# Reshaping a minibinder against a Nonomuraea protein

We begin with a 68-residue, three-helix minibinder that lays a long loop and its second helix across its target, a C2H2-type domain-containing protein from Nonomuraea.

Target sequence: MSGGRLRLLATQARQREQAEAREREEARRPRCELCGEPLPTDHRHLLELPAREPRCACRACQLLFDHAATGAGHYRLLPDRRLRLSGLTVDDQTWARLRTPVRMVFLVQEEAAGQIVQFYPSPAGPVRATVDRSAWELLRSAHPDLAGLLPDVEALLLDRDRGAWIVPVDDCYALAGTIRAHWRGMTGGPGVREHISRFFTDLDARCVTVPAAGNDRSPA

Starting binder: NGGSEEDNRERRRLLRMLFPDFNDDPDINSPERMREHLRIFLRNAPPVEELPPELREIVRRIREVLRR

Here is the predicted structure of the unmutated complex.
């Protein structure tokens, strides 16, 4: 048997294996984690508390299990809004009071624990630290737009160079996971900076901009 | 003391390795704040056995510089 026939058989085996891998990949399209229903590519998630795990959910399960809609359970629908807070600027003294080591941070109100937490990315995953309530209260009193920040499911994303946003908390988890996955060497590498830049570019394309304080509220 | 200044340079170096957007502003990250952030990182880090090898060395260096 010539070596050409053996190579032909090996090539056909590789092609068959690749076709089977594509079929397995397509069969793994997202499904509702509560009922098994196949989901469209663009679907919403429930946040499972207290573990804070996002769950893919079909529309029916979103309506049935969302705590805000039913008043029961431990699921919260992750919001479908992204707001650029163009009037929110954080001065140097407020940054110092947050005790944040970096220029980008996610702030979350944890309702059950009655505390404010910050998260910032690291090569070992997100680093969690508490935020002094007095620092948070000063920030909130200076920026009335924060009164609408939903506990647990939304984050205040602050970037000292780029600005401020209210986003669904899973956006922040995704950014942190991307940074961890692309961390290279002892210094993170240039890929991490490119992923951060792309994240903010995509975020700005999806945001609704909220104007400076007053926010379309006219005095009566 | 030169050891104190060398220790602060090492703490800064470690924080820049951990955080690509580490803020070098001394009004935000004083020497005492830098020590605090390294302690917070250690409390959040997984067990050393679960860390990539390059992070294990960083964690060892953090523990060493915090003893000083």
């Amino acid at each position: 048997m010539s070596g050409g026939r053996l190579r032909l058989l090996a090539t056909q085996a590789r092609q068959r294996e690749q076709a089977e891998a594509r079929e397995r990949e397509e069969a793994r399209r997202p499904r509702c984690e509560l009922c098994g229903e196949p989901l469209p590519t663009d679907h919403r998630h429930l946040l499972e508390l207290p573990a804070r795990e996002p769950r893919c959910a079909c529309r029916a399960c979103q309506l049935l299990f969302d705590h805000a809609a039913t008043g029961a359970g431990h699921y919260r629908l992750l919001p479908d809004r992204r707001l650029r807070l163009s009037g929110l600027t954080v001065d140097d003294q407020t940054w110092a009071r947050l005790r944040t080591p970096v220029r980008m941070v996610f702030l979350v109100q944890e309702e059950a624990a009655g505390q404010i937490v910050q998260f910032y990315p690291s090569p070992a995953g997100p680093v969690r630290a508490t935020v002094d309530r007095s620092a948070w209260e000063l920030l909130r009193s200076a920026h009335p737009d924060l009164a609408g920040l939903l506990p647990d499911v939304e984050a205040l994303l602050l970037d000292r160079d780029r600005g401020a946003w209210i986003v669904p908390v899973d956006d922040c988890y995704a950014l942190a996971g991307t940074i961890r996955a692309h961390w290279r060497g002892m210094t993170g590498g240039p890929g991490v900076r490119e992923h951060i830049s792309r994240f903010f570019t995509d975020l700005d394309a999806r945001c609704v901009t909220v104007p400076a304080a007053g926010n379309d509220r006219s005095p009566a | 003391n030169g050891g104190s200044e060398e220790d602060n340079r090492e703490r800064r170096r470690l924080l820049r390795m951990l955080f690509p957007d580490f803020n070098d502003d001394p009004d935000i990250n004083s020497p005492e704040r830098m020590r605090e952030h390294l302690r917070i990182f250690l409390r959040n880090a997984p067990p050393v056995e679960e860390l990539p090898p390059e992070l294990r060395e960083i964690v060892r260096r953090i523990r060493e510089v915090l003893r000083r």

The binder's loop, from Phe19 to Asn23, follows the target's Pro101 to Met104, joined to it by backbone hydrogen bonds. Helix 2 reaches the target's Arg99 and the stretch from Ser122 to Arg128, while helices 1 and 3 both touch its Met186.

Nothing here is measured in a lab: every structure and every effect is a computer prediction. We compare each variant with the parent sequence, the best design up to that point.

## N29L+R33K

Consider N29L+R33K: predicted affinity stays about level, so we keep the parent sequence. The binder's loop residue Asn29 and helix 2 residue Arg33 give up hydrogen bonds to the target backbone at Pro101 and Ala96, respectively, though leucine still touches Pro101. Those bonds appear dispensable.

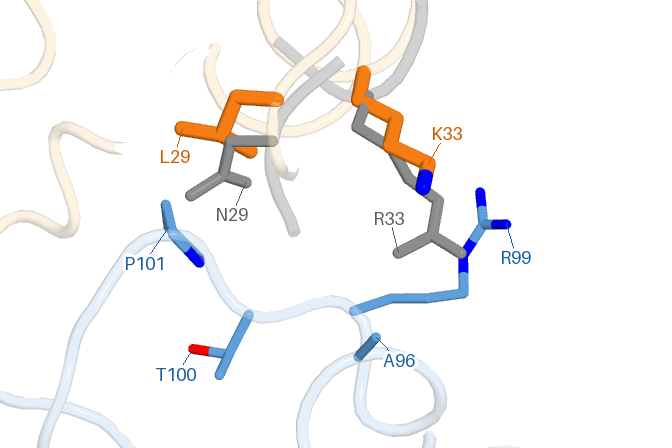
N29L+R33K near the target's Ala96, Arg99 and Pro101, with old side chains gray, new ones orange and target residues blue. Throughout, dashed lines are the polar contacts of just the one model drawn; the text counts only contacts that most of the models share.

## I28K

The I28K variant should bind far more tightly, and it becomes the parent sequence. In the binder's loop, Ile28 rests against the target's Trp95 and Ala96, whereas lysine finds no lasting partner. Meanwhile, the binder's Met17, Glu54 and Leu55 gain contact with the target's Trp183, and Pro20 loses it. Perhaps releasing one patch lets the binder settle better elsewhere.

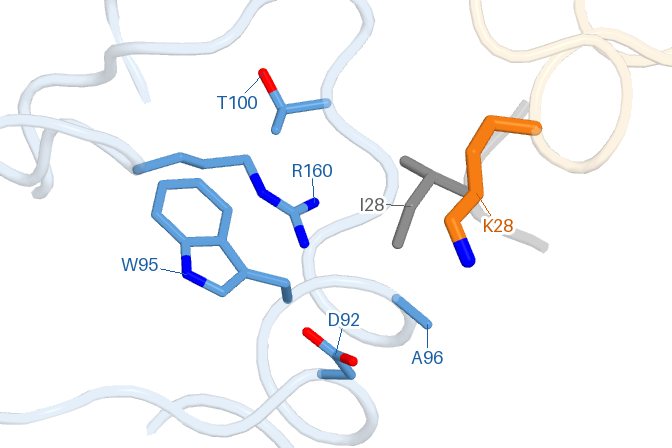
I28K beside the target's Asp92, Trp95 and Ala96.

## I58D

According to the prediction, I58D makes the binder much worse at holding the target. Ile58, in helix 3, only grazes the target's Trp183 and Met186, yet with aspartate no reliable binding arrangement emerges. A charge may suit neither that greasy patch nor the binder's own core.

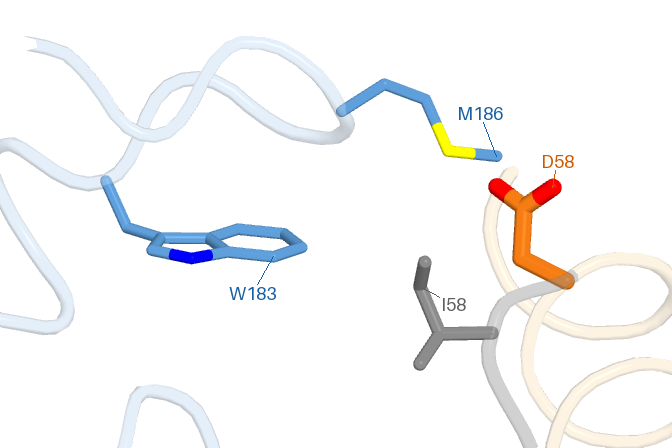
I58D, overlaid on the earlier pose, by the target's Trp183 and Met186.

## D21M

D21M in the binder's loop is predicted to weaken binding sharply. Methionine keeps Asp21's backbone bond with the target's Arg103 and reaches Met104 and Ile196, but loses the Val102 contact and a hydrogen bond to Met104's backbone. The whole binder shifts. Simply adding a hydrophobic side chain here does not seem sufficient.

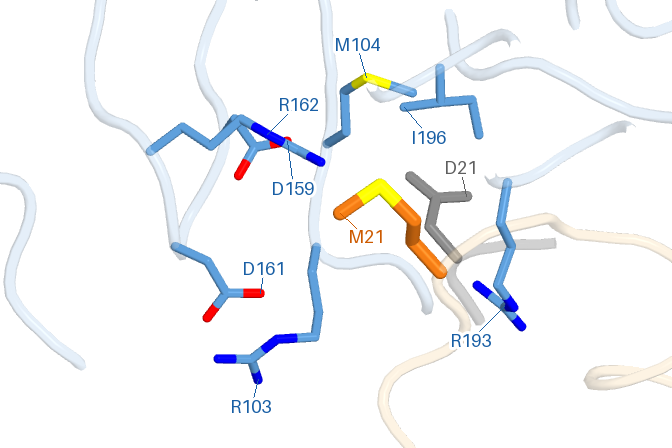
D21M among the target's Arg103, Met104 and Ile196.

## N44S

With N44S, predicted affinity rises, and we carry the change forward. In helix 2, serine retains asparagine's contact with the target's Val127 and its hydrogen bond to the Arg128 backbone, while no longer pressing against Arg128. The smaller side chain may make that bond with less crowding.

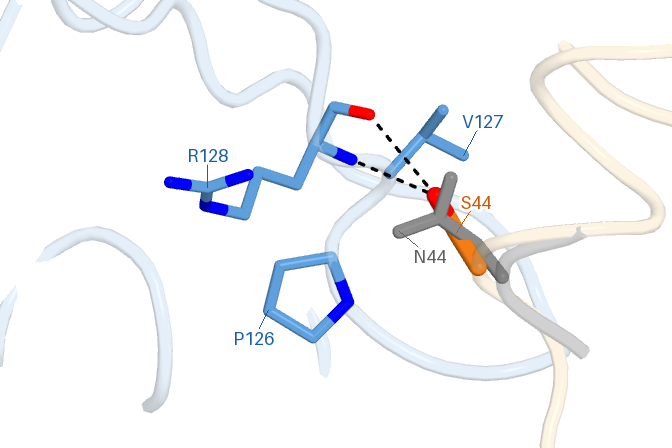
N44S next to the target's Val127 and Arg128.

## R33A

The R33A variant should bind less tightly than the parent sequence. Arg33 in helix 2 sits close to the target's Arg99, so we might expect removing its positive charge to help. But alanine makes no persistent contact, and the binder's Asp21 ends up near the target's like-charged Asp159. Some side-chain bulk may be useful here.

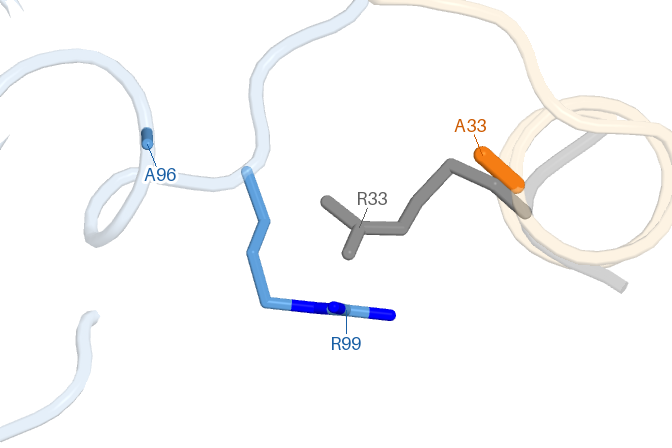
R33A near the target's Ala96 and Arg99.

## L55F

The prediction has L55F holding the target less well. In helix 3, phenylalanine meets the same target residues as leucine: Pro123, Ala124 and Trp183. However, the binder's Phe41 loses the target's Ser122, and its Pro46 loses Ala124. The larger ring plausibly nudges its neighbours away.

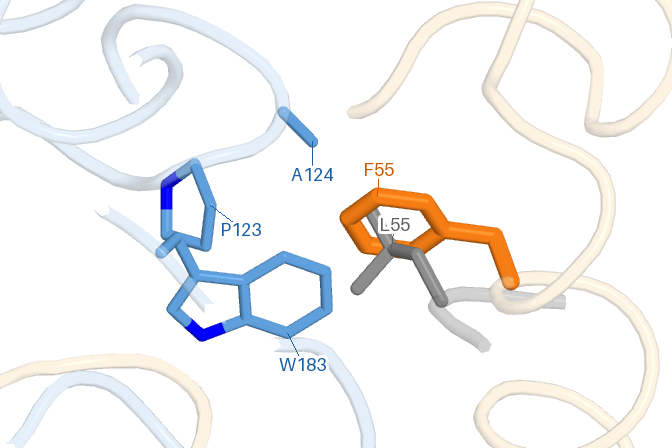
L55F against the target's Pro123, Ala124 and Trp183.

## E36H

E36H is expected to weaken binding. Glu36, on the binder's helix 2, forms a salt bridge with the target's Arg99, and the mostly neutral histidine puts nothing in its place. The binder's Ile40 also leaves the target's Ala129. That charge pair probably helps secure the helix.

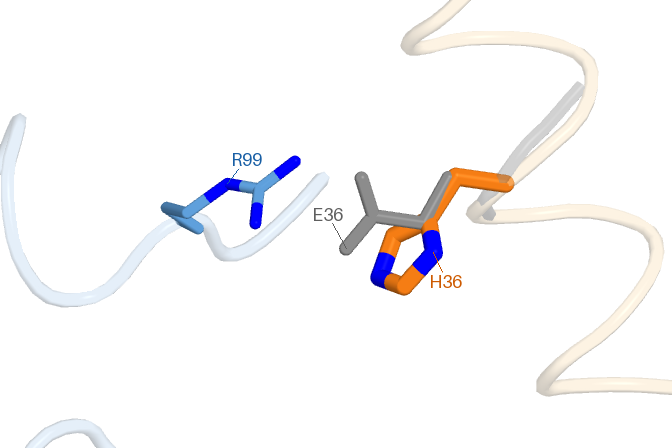
E36H and the target's Arg99.

## P20Q

Consider P20Q: computed affinity falls steeply. In the binder's loop, Pro20 nestles against the target's Val192 and Ile196, with a backbone hydrogen bond to Arg193. The glutamine variant cannot be placed with confidence. Proline likely supplies both a nonpolar surface and a constraint on the loop's shape.

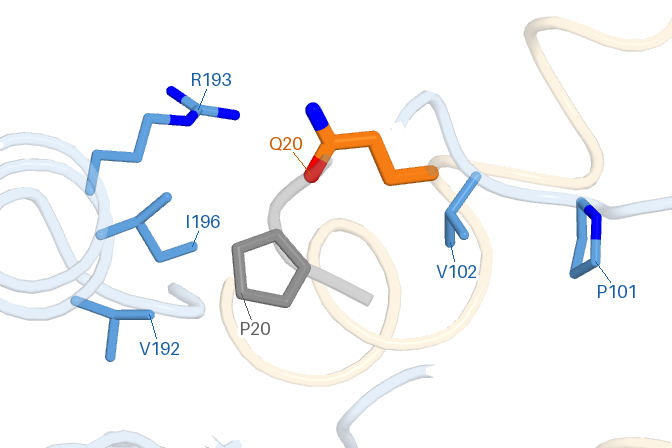
P20Q, overlaid on the earlier pose, near the target's Val192, Arg193 and Ile196.

## E54T

The E54T variant should bind far less tightly. Glu54, in helix 3, lies against the target's Trp183 and Gly185. Threonine keeps neither contact, and the binder moves. It may be too short, and its branching also makes it less comfortable in a helix.

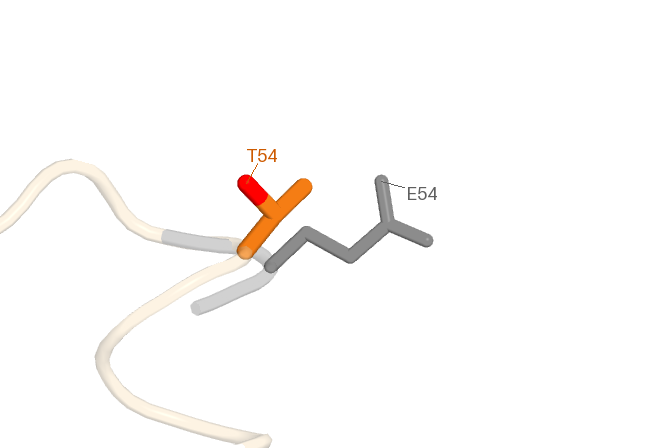
E54T, with the old binder overlaid on the new pose and no target residue close enough to draw.

## D21F+N23D

According to the prediction, D21F+N23D improves the binder's hold, and both loop changes enter the parent sequence. Phe21 keeps aspartate's contacts with the target's Val102, Arg103 and Met104, and adds Pro121, Ile196 and Phe200. Asp23 preserves the backbone bond to Pro101 and gains a salt bridge with Arg103. A rigid ring might fit where methionine does not, or the new charge pair might drive the gain; we cannot separate them.

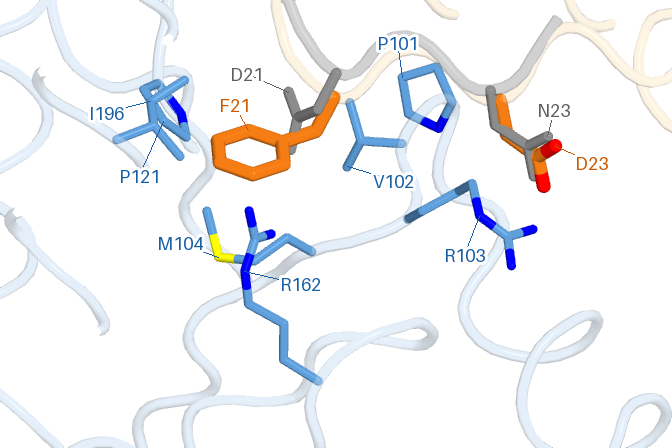
D21F+N23D among the target's Pro101, Arg103, Met104, Pro121 and Ile196.

## R33K+L55Y

R33K+L55Y is predicted to weaken binding greatly. Lysine in helix 2 has no regular target partner. In helix 3, tyrosine keeps the target's Pro123 but trades Ala124 for Trp183, and the binder's Pro20 loses the target's Val192. The earlier L55F result makes the ring a suspect, although neither change is isolated here.

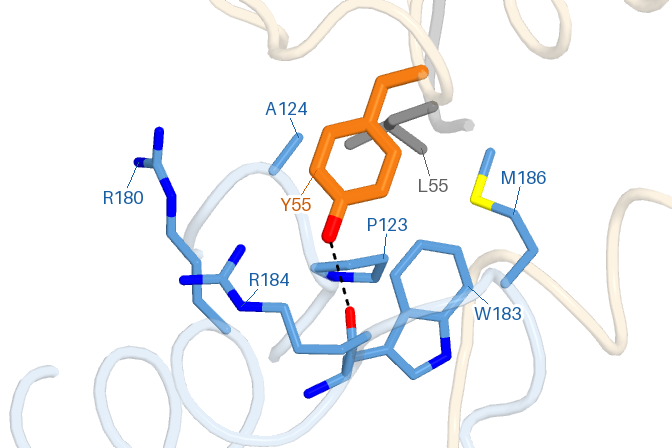
The L55Y change near the target's Pro123, Ala124 and Trp183.

## P46S

With P46S, computed affinity is roughly unchanged, and the parent sequence stands. The binder's Pro46, in the loop after helix 2, touches the target's Ala124, and serine lets go. Elsewhere, Pro20 gains the target's Ile196 and Glu54 its Trp183, possibly offsetting a minor loss.

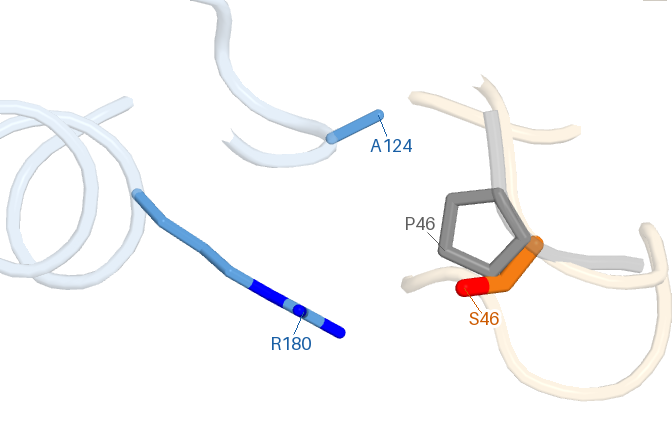
P46S near the target's Ala124 and Arg180.

## R33V

The R33V variant should bind about as well as the parent sequence, so we retain arginine. Valine removes the like-charge pairing with the target's Arg99 and lies against Arg99, Thr100 and Pro101, contacts that alanine lacks. Further along helix 2, though, the binder's Ser44 loses the target's Val127 and Arg128. Gains and losses may cancel.

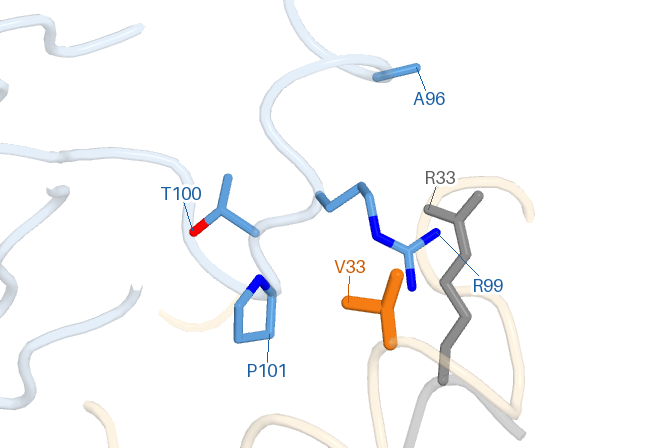
R33V beside the target's Arg99, Thr100 and Pro101.

## L51Q

By the prediction, L51Q holds the target about equally well, and we do not carry it forward. The binder's loop residue Leu51 just brushes the target's Ala124, and glutamine has no lasting contact. This position appears peripheral.

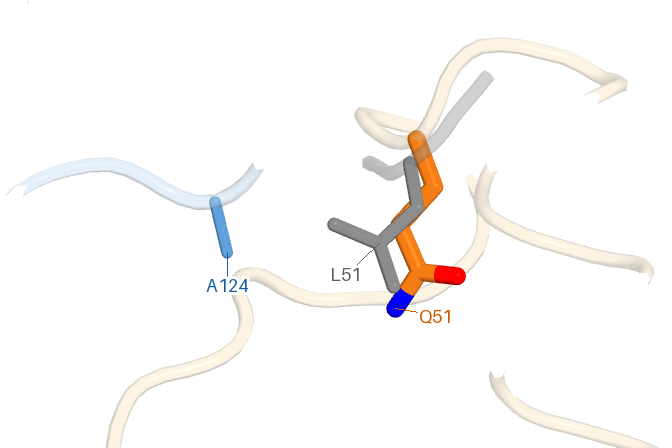
L51Q near the target's Ala124.

## L18N+I40D

L18N+I40D is expected to weaken binding severely. The binder's Leu18, in helix 1, skims the target's Pro121 to Pro123, while Ile40, in helix 2, rests on Ala129. With both made polar, no convincing complex emerges. Either change could disturb the interface or the binder's fold.

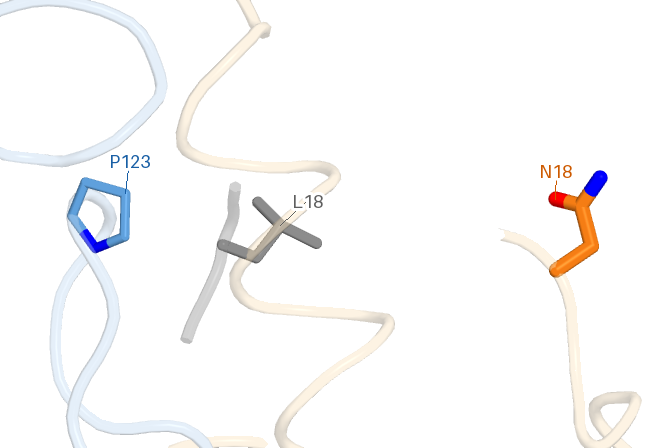
The L18N change, overlaid on the earlier pose, near the target's Pro123.

## F19E

Consider F19E: predicted affinity drops heavily. The binder's loop residue Phe19 sits among the target's Pro101, Val102, Tyr120, Ser122 and Val127. With glutamate, the binder's position becomes uncertain. Burying a charge in this largely nonpolar pocket is probably too costly.

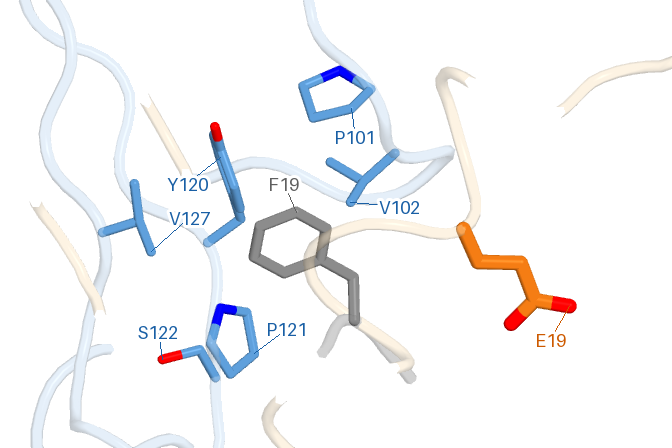
F19E, overlaid on the earlier pose, among the target's Pro101, Val102, Tyr120 and Val127.

## F41Y

The F41Y variant should bind much less tightly. In helix 2, Phe41 touches the target's Ser122 and Ala124. Tyrosine swaps Ser122 for Val127, and the binder's Pro20 loses the target's Val192. There may be no room for the hydroxyl, though the contacts hardly explain so large an effect.

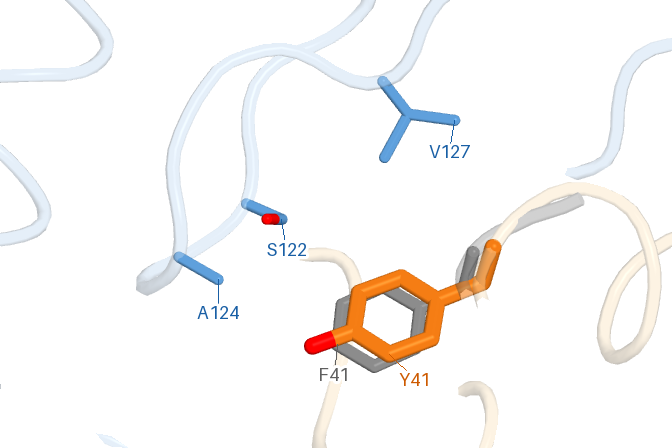
F41Y by the target's Ser122, Ala124 and Val127.

## What this target asks of a binder

Our best design is D21F+N23D+I28K+N44S, with a confidently modelled interface and far stronger predicted binding than the start.

Final binder: NGGSEEDNRERRRLLRMLFPFFDDDPDKNSPERMREHLRIFLRSAPPVEELPPELREIVRRIREVLRR

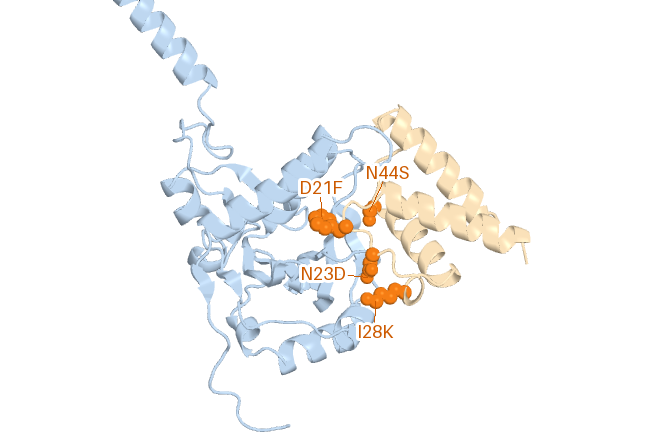
The final complex, with the target pale blue, the binder pale orange and side chains that differ from the start as orange spheres.

The predictions favor a binder loop that pairs its backbone with the target's Pro101 and Arg103. On that loop, Phe19 fills the pocket by the target's Val102 and Tyr120, and Pro20 meets Ile179 and Val192. The binder's Phe21 and Asp23 are favored as a pair, the ring reaching toward the target's Phe200 and the acid meeting Arg103. At binder position 28, lysine is preferred to isoleucine, even though it ends up near the target's Arg103 and Arg160.

On helix 2, the predictions favor glutamate at 36 facing the target's Arg99, phenylalanine at 41 and a small hydrogen-bonding serine at 44. On helix 3, they favor keeping Glu54, Leu55 and Ile58. Binder positions 46 and 51 tolerate the polar changes tried, and 33 accepts valine better than alanine.

Finally, the predictions argue against negative charge at binder positions 19 and 58, losing the proline at 20, making 18 and 40 polar together, and enlarging the side chains at 41 or 55.